The target is an RloB domain-containing protein from Serratia, possibly just one domain of it: MSKKIRKLRVVNKTFLIVCEGVSDKKFLERIKRFTVQRDGGLRVTVDESGGGGPRGVLNRAINYPGQFDRKYMFIDSDIAITQEVAKISQRKNIQIIQSKPFCLEGLLLKSKGFAKEIRDSQHAKQEMRDLYNLDLVITERWYEEHLTQEFFLSVIDDERNPSSRIFAEIRGMFIL

The starting design is a 64-residue minibinder: MSEREREALENLQDLLELLREEGPSMSPEEYAEWLQFYADAAANLARVRAEDRRRRRAGGDDDQ

A model of the two together, with the target as the first chain:
């Protein structure tokens, strides 16, 4: 019975993940929901910069209020990371994880076995909409149906899956 | 000085140190981007200082 009481003496680690937009935030929150255990000693904060590309995300992470044991940027790969973003993120100890190819939709398509070459971010987004009959954006229902814990871990465990390595990096943002 | 103001100042100092260390080898494009980071850091410091002044006024009384 007393095991339901907060583990007040457990040292909590706190991680920050800043991403580019609301779509990325919903993806990360989905992963957080099935990966982070409530009393596991880890708190993960996910926020989005709302624009400005990699620089905007980095600035948001640098200026985010509070103390964090780790800070991450989760960004698309269709915009090159400049030397200044790389140097500053390194000095501030902020790790960069990129969705590939091009964007989140590209990563998800490849994780699901999409065989055709993806040419750019717009192509990835259009193929995602067409394949899953989505109107505009990836829906909560899509994540519930297609991005389950079992699927996520199966991608990581299958080294032949093109998204395996990046999914493993993403998982690493939500574990001690 | 507040914790937030110290952190904002440290960020500016880090950017100035980066410029001192890497400035001679920066391309014009790299320098322009460094300037954007510096401007953002300065704006953040100004915002933190304004928030700290507001806190002191709220704790000390009205604005007459």
């Amino acid at each position: 019975m007393s095991k339901k009481i907060r583990k007040l003496r457990v040292v909590n680690k706190t991680f920050l993940i800043v991403c580019e937009g609301v779509s990325d935030k919903k993806f990360l929150e989905r992963i957080k929901r099935f990966t982070v255990q409530r009393d596991g000693g880890l708190r993960v904060t996910v926020d989005e910069s709302g624009g400005g590309g990699p620089r905007g995300v980095l600035n948001r992470a640098i200026n985010y209020p509070g103390q964090f044991d780790r800070k991450y940027m989760f960004i698309d790969s269709d915009i090159a990371i400049t030397q200044e973003v790389a140097k500053i993120s390194q000095r501030k100890n902020i790790q960069i994880i990129q969705s590939k190819p091009f964007c989140l939709e590209g990563l998800l398509l490849k994780s699901k076995g999409f065989a055709k070459e993806i040419r750019d971010s717009q192509h990835a987004k259009q193929e995602m909409r067409d394949l899953y009959n989505l109107d505009l954006v990836i829906t909560e229902r899509w994540y519930e149906e297609h991005l389950t814990q079992e699927f996520f871990l199966s991608v990581i465990d299958d080294e032949r899956n093109p998204s395996s390595r990046i999914f493993a990096e993403i998982r690493g943002m939500f574990i001690l | 000085m507040s914790e937030r103001e110290r952190e904002a100042l440290e960020n500016l100092q880090d950017l100035l140190e980066l410029l001192r260390e890497e400035g001679p080898s920066m391309s014009p494009e790299e320098y322009a981007e460094w300037l954007q980071f510096y401007a953002d850091a300065a704006a953040n410091l100004a915002r933190v200082r304004a928030e700290d002044r507001r806190r002191r006024r709220a704790g000390g009384d009205d604005d007459q």

The site on the target spans two helical stretches, Arg55 to Asn63 and Glu84 to Lys92, and a loop containing Pro65, Gly66 and Gln67. The binder meets it with two helices. Every structure and outcome here is computed, and none comes from measurement. Each mutant is made from, and compared with, the best design so far, called the working design.

Glu30, in the binder's second helix, rests against the target's Glu84, although both are negatively charged. Does tyrosine in place of Glu30 undermine binding?

Yes, the prediction is far worse, and the binder can no longer be placed reliably. The ring may be hard to accommodate, but there are no dependable contacts to confirm that.

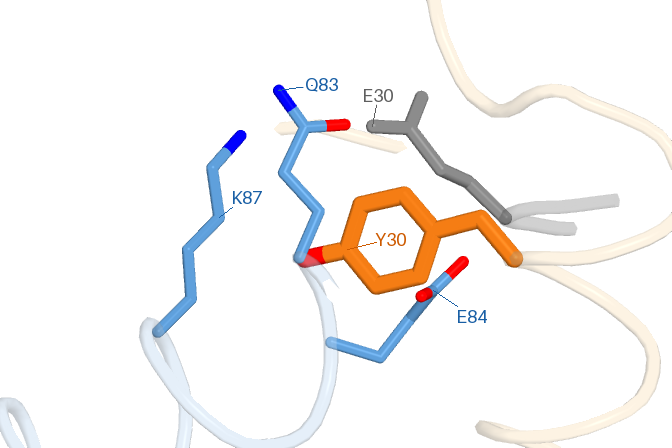
Tyrosine (orange) in place of Glu30 (gray), with the target's Gln83, Glu84 and Lys87 in blue. Each close-up shows one of several predicted models, with close polar atoms joined by dashes; the text counts only contacts that most of the models share.

Glu7, in the binder's first helix, hydrogen-bonds to the target's Gln67. What would you predict for target engagement with histidine in place of Glu7?

Probably no change, so glutamate stays. Histidine only grazes the target's loop and nearby residues, while the binder's Asn11 gains a hydrogen bond to the backbone of the target's Ile62. The loss and gain may cancel.

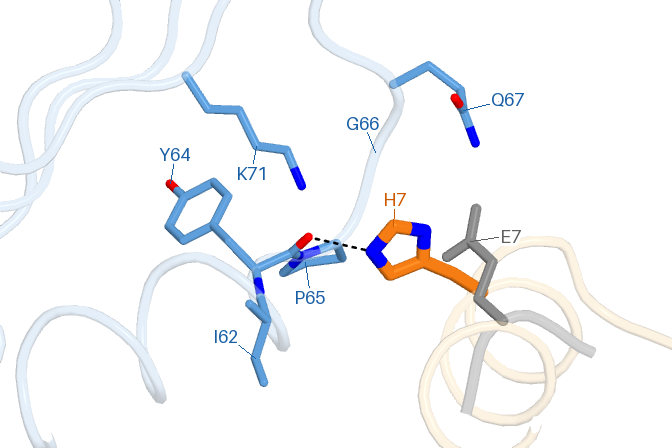
Histidine in place of Glu7, with the target's Tyr64, Pro65, Gly66 and Gln67.

Arg4, early in the binder's first helix, makes no lasting contact with the target. Is the mutant with leucine in place of Arg4 a better binder?

Yes, it is predicted to be better, and it becomes the working design. Leucine settles against the target's Pro65, plausibly burying nonpolar surface. The binder's Asn11 now packs against the target's Ile62 and bonds to its backbone, though the binder's Asn44 loses its hydrogen bond to the target's Asn63.

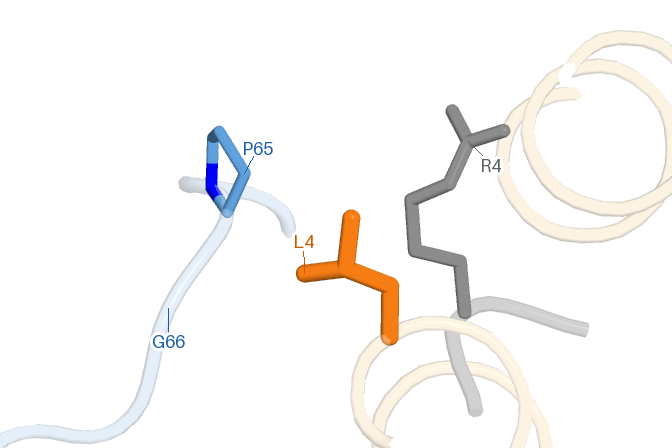
Leucine in place of Arg4, with the target's Pro65 and Gly66.

The binder's Glu30 and Glu33 both touch the target's Glu84, and Glu33 hydrogen-bonds to the target's Thr82. Which way does affinity move with alanine in place of Glu30 and lysine in place of Glu33?

Predicted affinity moves sharply downward, and no credible bound arrangement emerges. Lysine near a target glutamate looks attractive on paper, so simple charge matching does not explain this. Neither change can be blamed alone.

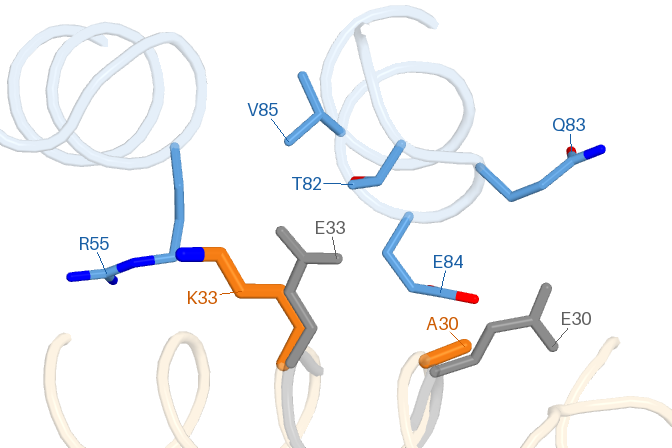
Alanine in place of Glu30 and lysine in place of Glu33, overlaid on the earlier pose with the target's Arg55, Thr82 and Glu84.

Glu22, in the binder's first helix, forms a salt bridge with the target's Lys87. Does threonine in place of Glu22 undermine what the working design does well?

Yes, modelled binding weakens. Threonine, short and neutral, scarcely reaches Lys87, and the lost charge pair is the likely cost.

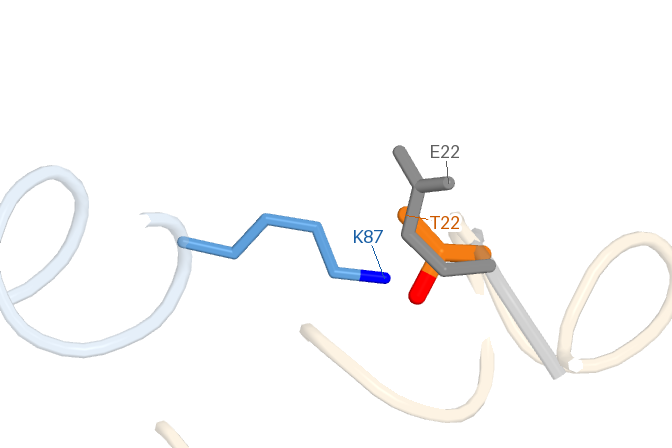
Threonine in place of Glu22, with the target's Lys87.

The binder's Glu7 now lies against the target's Gly66 and hydrogen-bonds to its backbone. What follows for engagement from glutamine in place of Glu7?

Stronger engagement is predicted, and Gln7 joins Leu4 in the working design. Glutamine bonds to the target's backbone at both Tyr64 and Gly66. Its amide can donate hydrogen bonds as well as accept them, which probably suits this exposed backbone better than a carboxylate does.

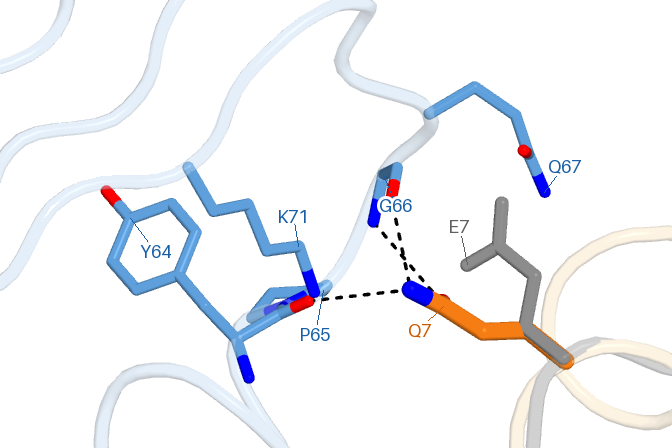
Glutamine in place of Glu7, with the target's Tyr64, Pro65, Gly66 and Gln67.

Leu18, in the binder's first helix, leans on the target's Ile88 and Arg91, and the binder's Glu30 still adjoins the target's Glu84. Do methionine in place of Leu18 and serine in place of Glu30 make a better binder?

No, the mutant is predicted to be much poorer. Methionine keeps leucine's partners and adds the target's Lys87, and serine hydrogen-bonds to Glu84. However, the binder's Asp14 stops packing against the target's Arg91 and Lys92, and the binder's Gln36 loses a hydrogen bond to the target's Arg55. These losses may outweigh the gains, but this mutant cannot separate the two changes.

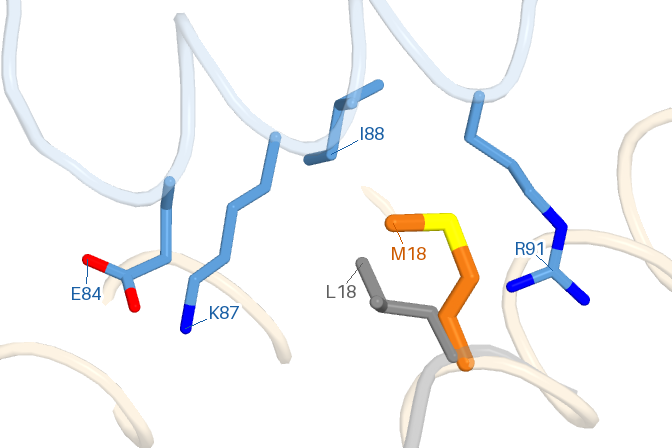
Methionine in place of Leu18, with the target's Glu84, Lys87, Ile88 and Arg91.

The binder's Gln7 bonds to the target's loop backbone, and its second-helix Asp40 touches and hydrogen-bonds to the target's Asn59. Where does affinity go with tryptophan in place of Gln7 and serine in place of Asp40?

Computed affinity falls steeply. Tryptophan lies against the target's Asn63, Tyr64 and Pro65 without glutamine's backbone bonds, while serine keeps a bond to Asn59 but carries no charge. Either difference could matter.

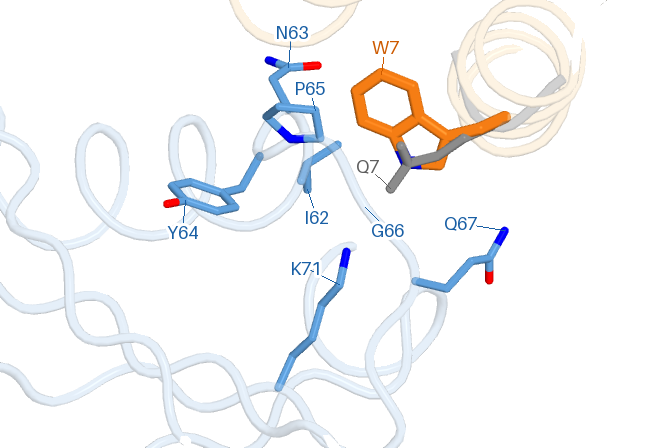
Tryptophan in place of Gln7, with the target's Asn63, Tyr64, Pro65 and Gly66.

Does asparagine in place of Asp40, the binder's partner for the target's Asn59, undermine binding as a single change?

Yes, predicted binding suffers badly, and the binder's position becomes uncertain. The two side chains are nearly the same size, so the carboxylate itself seems important, perhaps as a hydrogen-bond acceptor or for its attraction to the target's Arg55, with which it pairs in the starting design.

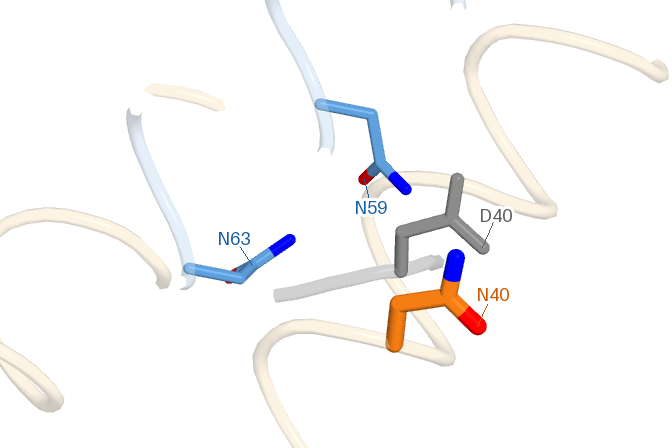
Asparagine in place of Asp40, with the target's Asn59 and Asn63.

The binder's Glu30 remains beside the like-charged Glu84 of the target. What do you expect for engagement from serine in place of Glu30 alone?

Weaker engagement is predicted. Serine hydrogen-bonds to Glu84, but the binder's Asp14 and Leu18 lose their packing against the target's Arg91, which may cost more than the new bond earns. The drop is smaller than when serine comes with Met18, suggesting that methionine adds a penalty.

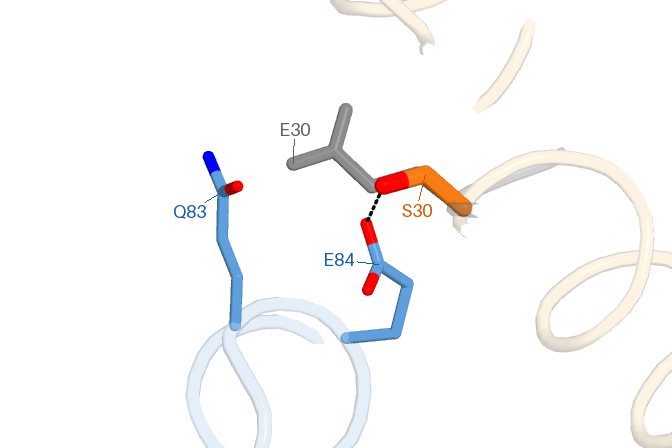
Serine in place of Glu30, with the target's Gln83 and Glu84.

The binder's Glu3 hydrogen-bonds to the target's Gln67, while Phe37, in the binder's second helix, nestles among the target's Arg55, Leu58, Asn59, Ile62, Val85 and Ile88. Is the binder better with methionine in place of Glu3 and tyrosine in place of Phe37?

No, it is predicted to be far poorer, with no trustworthy model of the complex. Burying a hydroxyl in that largely nonpolar pocket could be costly, but so could removing Glu3's bond.

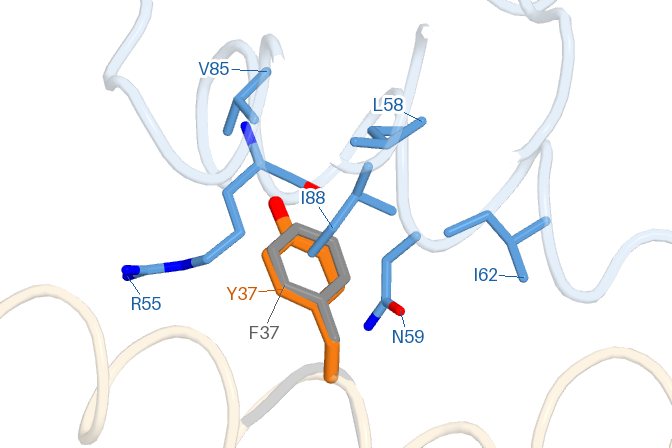
Tyrosine in place of Phe37, overlaid on the earlier pose with the target's Leu58, Ile62, Val85 and Ile88.

The binder's Glu21 forms a salt bridge with the target's Arg91, and the binder's Asp40 bonds to the target's Asn59. Which direction does affinity take with aspartate in place of Glu21 and glutamine in place of Asp40?

It is predicted to move far downward, and the binder finds no convincing placement. The shorter aspartate may struggle to reach Arg91, and position 40 again loses its carboxylate. Their shares of the loss are unknown.

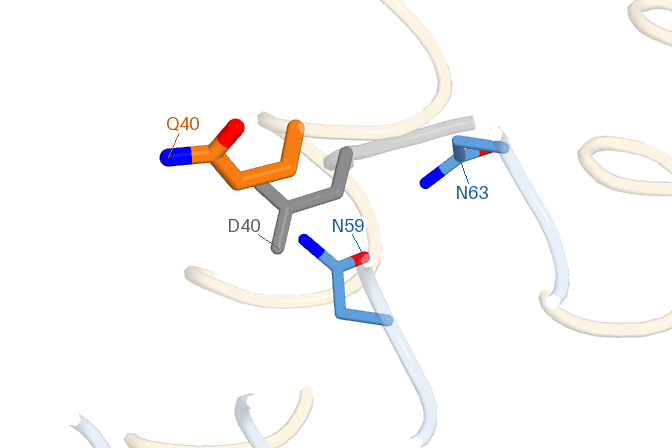
Glutamine in place of Asp40, with the target's Asn59 and Asn63.

The binder's Leu18 touches the target's Ile88 and Arg91, and the binder's Phe37 fills the pocket beside Ile88. Do valine in place of Leu18 and tyrosine in place of Phe37 undermine this fit?

Yes, expected binding is much weaker, and the contacts are too uncertain to read. Valine is shorter than leucine and less suited to a helix, and tyrosine again brings a hydroxyl to the pocket. Either or both may be responsible.

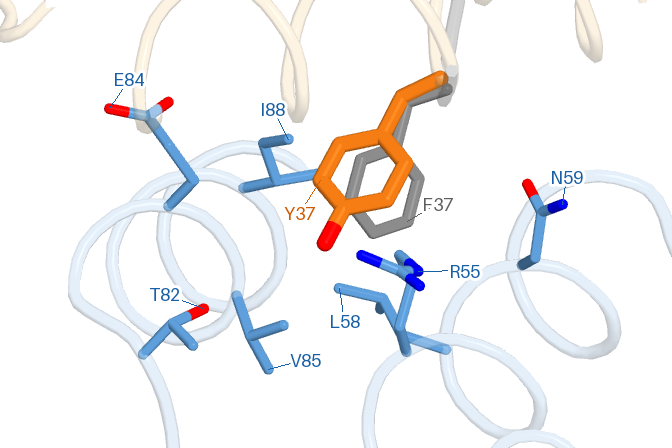
Tyrosine in place of Phe37, overlaid on the earlier pose with the target's Arg55, Leu58, Val85 and Ile88.

In the binder's second helix, Glu30 abuts the target's Glu84, and Ala41 just brushes the target's Asn63. What happens to engagement with serine in place of Glu30 and valine in place of Ala41?

It is predicted to strengthen, and both changes enter the working design. The binder shifts, with serine skimming the target's Arg55 and valine the target's Ile62 and Asn63. The binder's Asp14 gains a salt bridge to the target's Arg91. At the loop, the binder's Leu4 moves from the target's Pro65 to Gly66 and Gln67, and the binder's Gln7 loses its bond to the target's Tyr64. Since serine alone is unfavorable, valine appears to make the difference, at least alongside serine. Its faint contacts do not explain the gain, though the shift might.

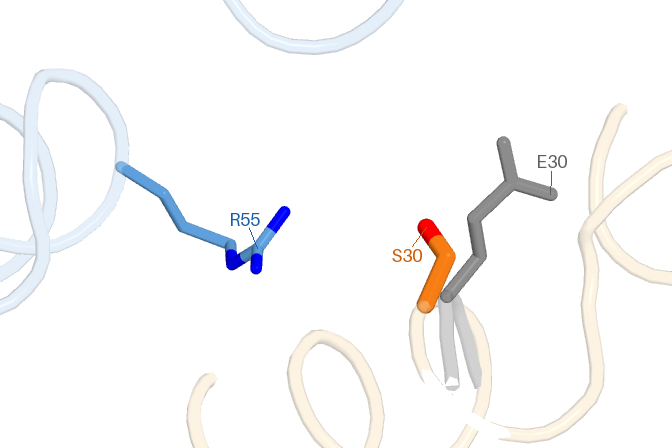
Serine in place of Glu30, with the target's Arg55 and the earlier binder overlaid on the mutant's pose.

Neither Leu15, in the binder's first helix, nor Gln36, in its second, now touches the target consistently. Do phenylalanine in place of Leu15 and aspartate in place of Gln36 give a better binder?

No, a much poorer one is predicted. Aspartate forms a salt bridge with the target's Arg55, while phenylalanine finds no regular partner. The binder's Leu4 slips back to the target's Pro65, suggesting that the pair disturbs the shifted fit.

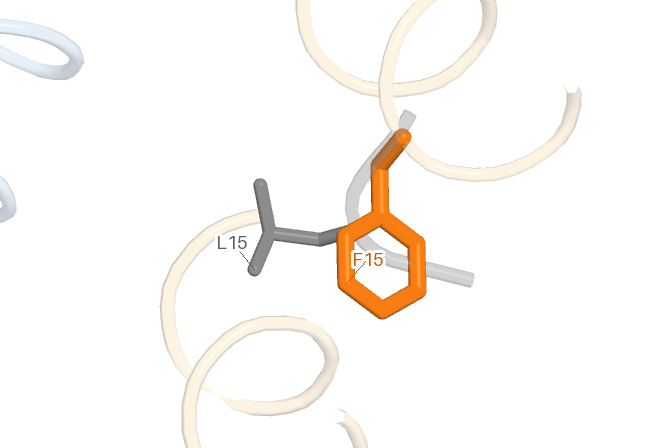
Phenylalanine in place of Leu15, with no target residue close enough to draw.

Which way does affinity move with only aspartate in place of Gln36, a binder residue with no persistent target contact?

Modelled affinity moves downward. The bridge to the target's Arg55 forms again, but the binder's Asp14 and Glu17 lose theirs to the target's Arg91, apparently an unfavorable exchange.

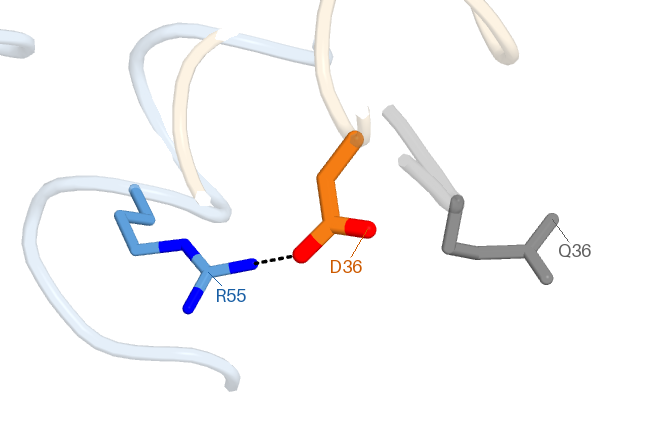
Aspartate in place of Gln36, with the target's Arg55.

The binder's Leu15 likewise lacks a stable partner on the target. Does phenylalanine in place of Leu15, on its own, undermine the working design?

Yes, predicted binding is far weaker. The ring reaches the target's Ile88, and the binder's Leu4 loses touch with the target's Gln67. These contacts hardly explain so large a drop. The bulkier side chain may upset the packing between the binder's own helices.

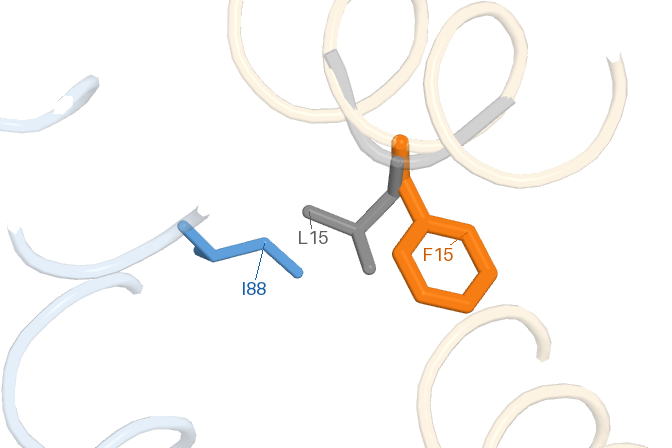
Phenylalanine in place of Leu15, with the target's Ile88.

The best design overall carries Leu4, Gln7, Ser30 and Val41, has a confidently modelled interface, and is predicted to bind far better than the start: MSELERQALENLQDLLELLREEGPSMSPESYAEWLQFYADVAANLARVRAEDRRRRRAGGDDDQ

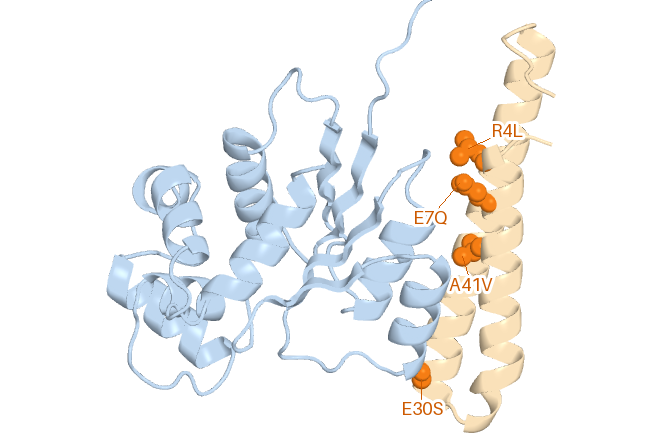
The whole final complex, with the target pale blue, the binder pale orange and the side chains that differ from the start as orange spheres.

The predictions favor a binder with a nonpolar center flanked by acidic side chains. The binder's Phe37 covers the target's Leu58 and Ile62, while the binder's Trp34 and Leu18 meet the target's Ile88. The first helix presents Asp14, Glu17, Glu21 and Glu22 to the target's basic Lys87, Arg91 and Lys92, and the second presents Asp40 to the target's Asn59. Near the target's loop, leucine is favored at binder position 4 and glutamine at 7. Serine at 30 is favored only when paired with valine at 41.

On the binder, the predictions argue against removing the charge at 22 or 40, placing phenylalanine at 15 or tyrosine at 30, and adding aspartate at 36. Tyrosine at 37 and replacements for Leu18 are suspect, though they appear only alongside other changes. A new local contact is no guarantee of better predicted binding, especially when it comes with a looser hold on the target's Arg91.